Nanobody substitutions against a serine hydrolase from Conchiformibius steedae

Target sequence: MPMFDDGATLLLLDDAAQSQEWMRLWARAYPETWYGCVDAADGLARMQEACAKSHGDLAVVAQGGAAAAVVSWWNNADWRTQQRTKAVIVCAPDDYQHCLQTVRFSCRTAWVCRADHAEIWRSDAEAAGARVLIPAPADAPQARGQWHWGMQLLAEMLDYG

Starting nanobody: QVQLVESGGGLVQAGGSLRLSCTASGRTSSIKQMAWFRQAPGKEREFLATVYRPIGPPYYMDSVKGRFTISRDKGKNTVYLQMDSLKPEDTAVYYCTASEGYLDDYDYWGQGTQVTVSS

The predicted pose of the binder on its target:
Amino acid sequence: MPMFDDGATLLLLDDAAQSQEWMRLWARAYPETWYGCVDAADGLARMQEACAKSHGDLAVVAQGGAAAAVVSWWNNADWRTQQRTKAVIVCAPDDYQHCLQTVRFSCRTAWVCRADHAEIWRSDAEAAGARVLIPAPADAPQARGQWHWGMQLLAEMLDYG
Amino acid sequence: QVQLVESGGGLVQAGGSLRLSCTASGRTSSIKQMAWFRQAPGKEREFLATVYRPIGPPYYMDSVKGRFTISRDKGKNTVYLQMDSLKPEDTAVYYCTASEGYLDDYDYWGQGTQVTVSS
Repeated sequence: MPMFDDGATLLLLDDAAQSQEWMRLWARAYPETWYGCVDAADGLARMQEACAKSHGDLAVVAQGGAAAAVVSWWNNADWRTQQRTKAVIVCAPDDYQHCLQTVRFSCRTAWVCRADHAEIWRSDAEAAGARVLIPAPADAPQARGQWHWGMQLLAEMLDYG
Repeated sequence: QVQLVESGGGLVQAGGSLRLSCTASGRTSSIKQMAWFRQAPGKEREFLATVYRPIGPPYYMDSVKGRFTISRDKGKNTVYLQMDSLKPEDTAVYYCTASEGYLDDYDYWGQGTQVTVSS
């Protein structure tokens, strides 16, 4: 069997209000990527369009305000779309939102938090079926560059999925 | 055991391009990532770029970002290193590596291929 089969599509959802360089770098570096800056007003529709244009398995990575779009999308997705989704990674927004109170992820889901914000998310994230992860400061998404720790996390989550 | 074979090295003028290939054979099912290193004369080995077996972006060192592109050949056990805008300081032996984990512990090494960039 070939080691590198056709891969899944990587959906990258950036915060329209506060986009991050590392997400743009990821989108440039990996050809099977859909990248979009989304906000709460159109996030669901943007996710639905991205899924319709993609084939195969999905991995979803979102940051900041895009978190609400991912949750809304998951709650509106049919079971086939949910089955295609093998991993969800959300870099939590700085401000707490109540978006997680109505969702339960059925795939491997990581809620990546700053240490000083992890406790405000923990109960809701765990109830939603997500694991709270707190990277060391050098591994945090905003540190700089390509967010290497995040690439390693993504690869590990898909290897178990 | 895993065997790695590099090819595509050679002599090129500054500003030129080369494409290196690396094919893995043997018990490749345990391999989680493949990477490129180089070693210039009198220098320590330098990590350049890696790709992970599942989907996801490749990772690059700053020194080659924008000029070098690592890619995988879908359906094969092969990775490539496309090297553009080559400089004399890129002269080195280039090594393909593979790891059974996602951390920086590279278990298997090829024999290397020479790249020489003339001014």

The site comprises the target's N-terminal loop, the stretch from W26 to Y30, and the C-terminal helix around M151. Numbering is sequential along each chain, not an antibody scheme. Substitutions are always in the binder, and the residues they touch are the target's. All structures and binding outcomes here are computed, not measured. The baseline is the best design so far.

The first candidate changes T to V at position 28 (CDR1), against target M3, and I to M at position 55 (CDR2), against A8, Y30 and L158. Predicted affinity increases greatly over the starting design. V28 only grazes M3, while M55 adds T9 and L10, and binder P54 gains a backbone hydrogen bond to D5. Methionine's reach may help, though neither substitution is isolated. Both carry forward.

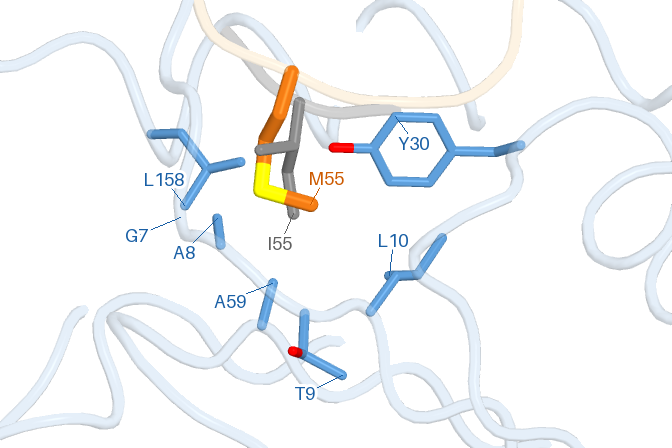
I to M at position 55, old side chain gray and new orange, with target A8, T9, L10, Y30 and L158 in blue. Only one of the repeated predictions is pictured each time, with dashes for its possible hydrogen bonds; the description keeps to bonds found in a majority of the models.

Next come V back to T at position 28, beside M3, and Y to L at position 59 (CDR2), whose ring lies against Q146, H148 and M151. Computed against the baseline, the outcome is strongly negative for binding. No reliable pose emerges. The starting design docked with T28, so suspicion falls on losing the broad tyrosine ring.

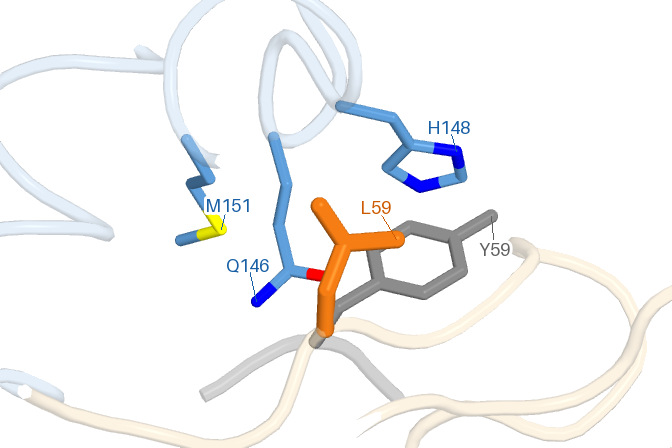
Y to L at position 59, with target Q146, H148 and M151.

Another candidate takes V to L at position 28, near M3, and Y to M at position 52 (CDR2), which hydrogen-bonds to H148 and touches M151, Q152 and A155. The predicted effect on binding, judged against the baseline, is a large reduction. L28 finds no consistent partner, and M52 loses H148 entirely. A flexible chain may fit this helix surface less well than a ring.

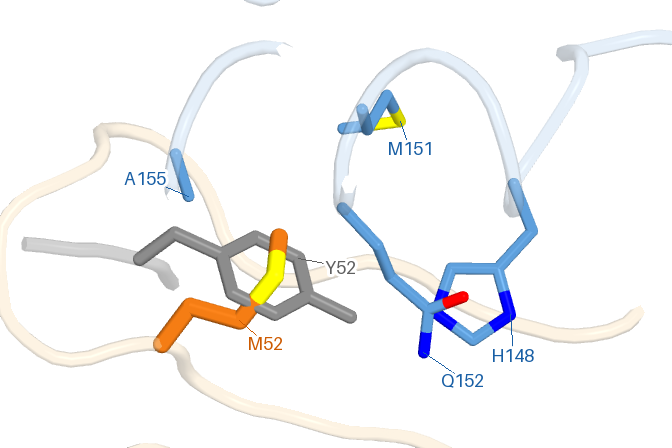
Y to M at position 52, with target H148, M151, Q152 and A155.

P to L at position 54 (CDR2) is paired with Y to M at position 59. The proline contacts D5 and L158, the tyrosine Q146, H148 and M151. Checked in silico, this looks like a major downgrade from the baseline. The complex cannot be placed with confidence. Losing either proline's rigidity or tyrosine's flat surface could be responsible.

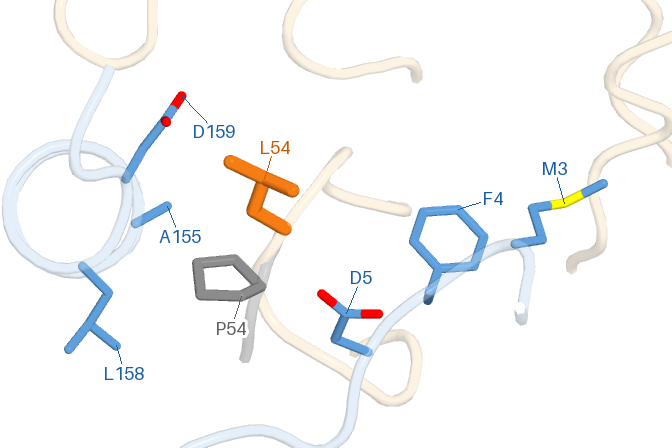
P to L at position 54, with target D5, A155 and L158.

In CDR2, P to M at position 57 accompanies P to E at position 58. The former proline touches W26 and M151, the latter A29. For this variant, predicted affinity falls far below the baseline. M57 trades W26 for L154, E58 only skims the target, and binder P54 loses D5 and L158. Removing both prolines may loosen the loop.

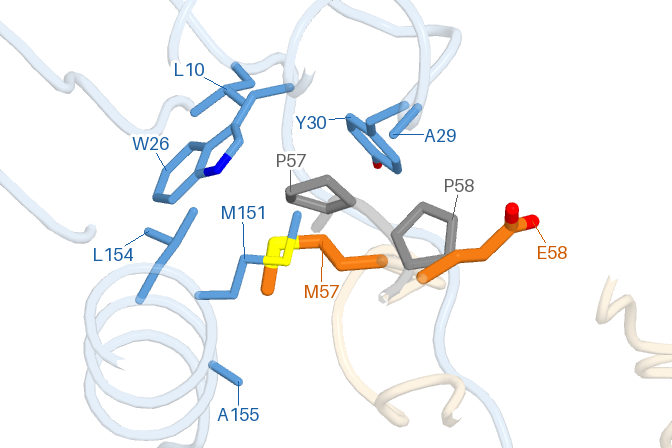
P to M at position 57 and P to E at position 58, with target W26, A29, M151 and L154.

The next substitutions are Y to K at position 52, hydrogen-bonded to H148, and R to H at position 53 (CDR2), hydrogen-bonded to the M3 backbone. The expected effect on affinity is severely detrimental. Modelling gives no trustworthy arrangement. Lysine puts a charge where a ring covered the helix, a plausible cause, though the histidine may contribute.

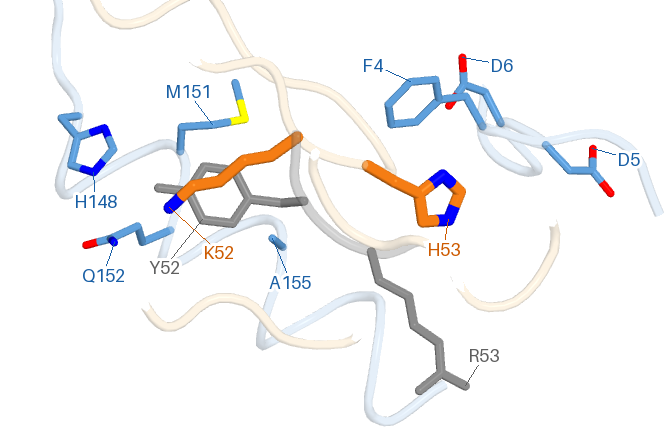
Y to K at position 52 and R to H at position 53, with target D5, H148, M151 and Q152.

M to L at position 55 comes with L to F at position 103 (CDR3). The methionine spans A8 to L10, Y30 and L158, while the leucine just brushes Q152. Predicted affinity increases relative to the baseline. L55 keeps Y30 and makes a backbone hydrogen bond to D5, and F103 spreads over W149, Q152, L153 and E156. The larger ring probably buries more of the helix, though credit cannot be divided. Both join the baseline.

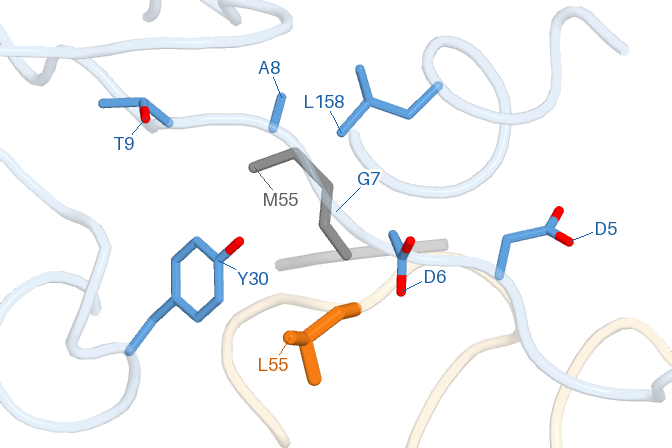
M to L at position 55, with target D5, A8, Y30 and L158.

This candidate changes Y to H at position 52, on H148, M151, Q152 and A155, and P to I at position 58, on A29. The computed outcome against the baseline is strongly negative for binding. H52 retains only A155, and I58 shifts to Y30 and M151. The smaller, more polar ring seems to cover the helix poorly, and the loop also loses a proline.

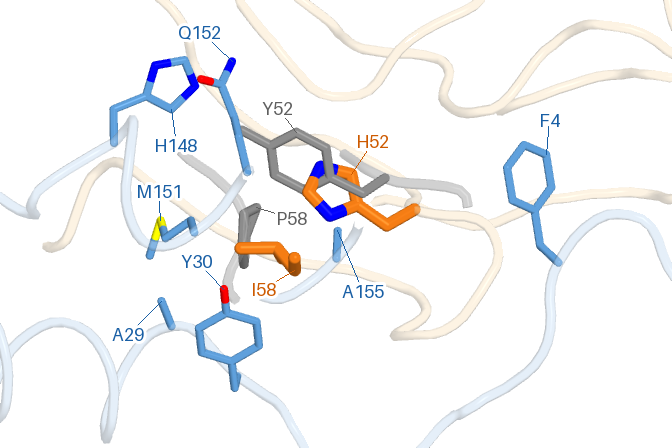
Y to H at position 52 and P to I at position 58, with target A29, Y30, H148 and A155.

G to P at position 56 (CDR2) is combined with P to M at position 57. The glycine hardly reaches Y30, and the proline rests on W26 and Y30. The predicted effect on binding is an improvement over the baseline. P56 meets Y30 and P31, while M57 lies among W26, A29, Y30 and M151. Flanking prolines may hold methionine against this hydrophobic patch, support it lacked beside E58. Both are kept.

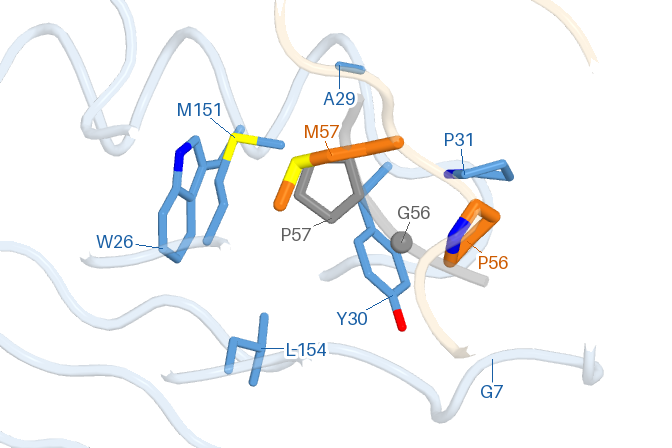
G to P at position 56 and P to M at position 57, with target W26, A29, Y30, P31 and M151.

Next are V to F at position 28, on M3, and Y to H at position 102 (CDR3), which touches A155 and E156 and hydrogen-bonds to D159 and, through its backbone, Q152. In silico, this looks like a downgrade from the baseline. F28 still meets M3, but H102 has no lasting contact. Histidine is probably too short to replace tyrosine here.

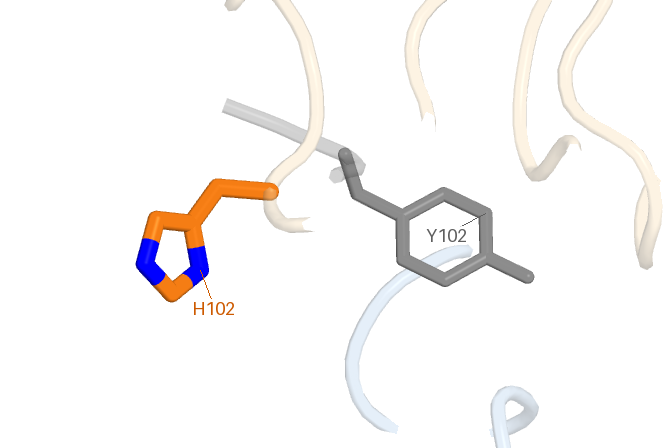
Y to H at position 102, with the old binder overlaid on the new pose and no target residue near enough to draw.

T to Q at position 50 (CDR2), lightly touching H148, goes with R to K at position 53, which hydrogen-bonds to the P2 and M3 backbone and forms a salt bridge with D5. Predicted affinity stays about level with the baseline, which is retained. Q50 remains peripheral. K53 loses those arginine bonds but keeps a backbone hydrogen bond to D5, suggesting that the side chain matters little.

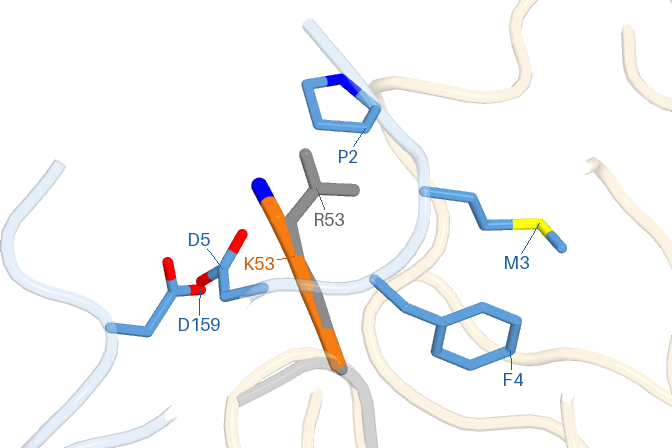
R to K at position 53, with target P2, M3 and D5.

The following candidate has L to F at position 55, now against M151, L154 and A155, and P to I at position 58, whose backbone hydrogen-bonds to Q146. The expected effect on affinity is highly detrimental. F55 exchanges M151 for Y30 and L158, I58 keeps the bond, and binder P56 loses Y30. The contacts explain little; crowding or lost loop rigidity is possible.

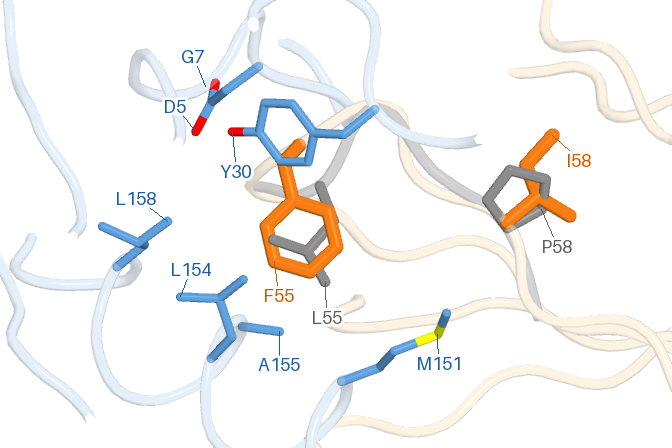
L to F at position 55 and P to I at position 58, with target Y30, M151, L154 and L158.

Y to F at position 52, hydrogen-bonded to H148, is tested with R to S at position 53, which engages P2, M3 and D5. Predicted affinity is roughly maintained, and the baseline stays. F52 loses H148 but covers M151, Q152 and A155, while S53 still bonds to the M3 and D5 backbone. The six-membered ring apparently matters more than its hydroxyl, and the salt bridge seems dispensable.

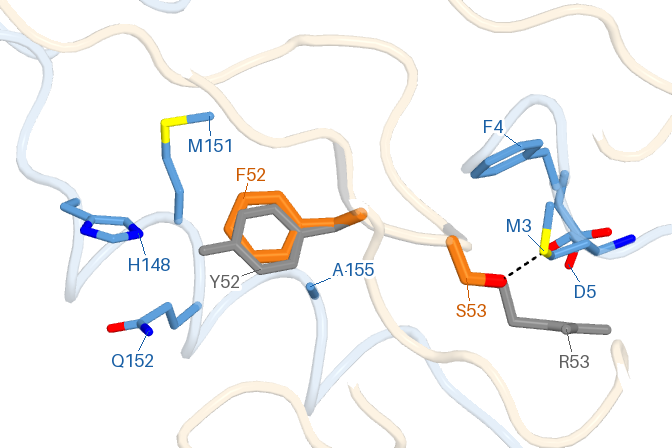
Y to F at position 52 and R to S at position 53, with target M3, D5, H148 and Q152.

Then come P to L at position 58, backbone-bonded to Q146, and Y to Q at position 102, on Q152, A155, E156 and D159. Computed against the baseline, the result is strongly negative for binding. L58 touches A29 instead, and Q102 makes no stable contact. Both the proline's constraint and the tyrosine's surface may be missed.

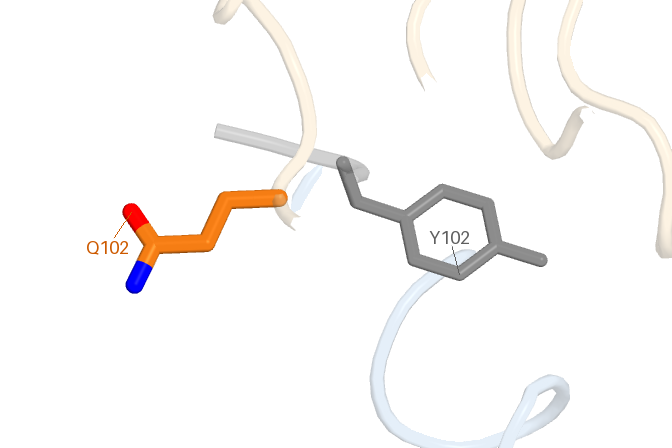
Y to Q at position 102, with the old binder overlaid on the new pose and no target residue within drawing range.

Another pairing is P to F at position 54, on A155 and L158, and P to V at position 56, on Y30 and P31. The predicted effect on binding is a reduction from the baseline. F54 meets D5, L158 and D159, and V56 adds D6, but binder K32 loses its packing against D159 and binder R53 its salt bridge. The new contacts may not repay the added backbone freedom.

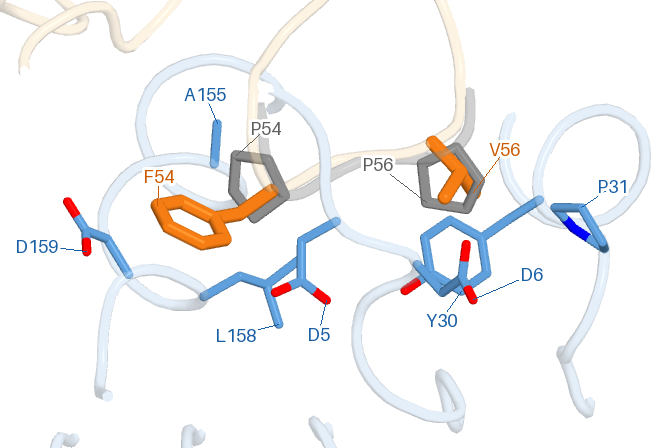
P to F at position 54 and P to V at position 56, with target D5, Y30, P31, L158 and D159.

The best design carries V28, L55, P56, M57 and F103, and is predicted to bind far better than the start, with a confidently modelled interface.

Final sequence: QVQLVESGGGLVQAGGSLRLSCTASGRVSSIKQMAWFRQAPGKEREFLATVYRPLPMPYYMDSVKGRFTISRDKGKNTVYLQMDSLKPEDTAVYYCTASEGYFDDYDYWGQGTQVTVSS

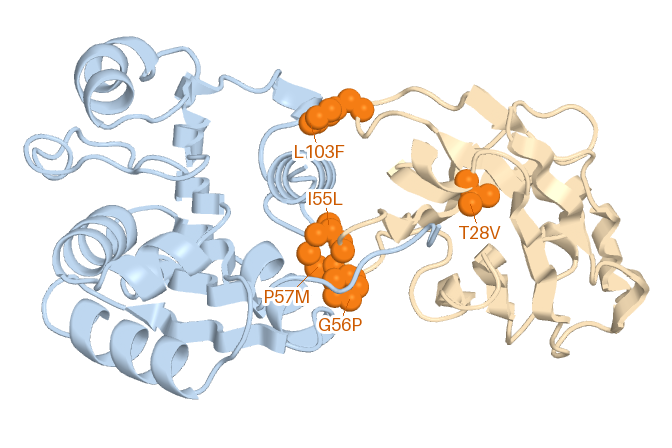
The final complex, target pale blue and binder pale orange, with substituted side chains as orange spheres.

The predictions favor aromatic rings along the target's C-terminal helix: binder Y or F at 52, Y59, Y102 and F103. They favor aliphatic L55 and M57 on the hydrophobic surface formed by target W26, Y30, M151 and L154, framed by binder prolines at 54, 56 and 58. Target M3 and F4 sit against nonpolar binder residues such as V28, I31 and V79, while binder 53 tolerates R, K or S. Avoid smaller or nonaromatic replacements for the three tyrosines and loss of the framing prolines, especially P58. Every candidate with such a change is predicted to bind worse, although each also carried a second substitution.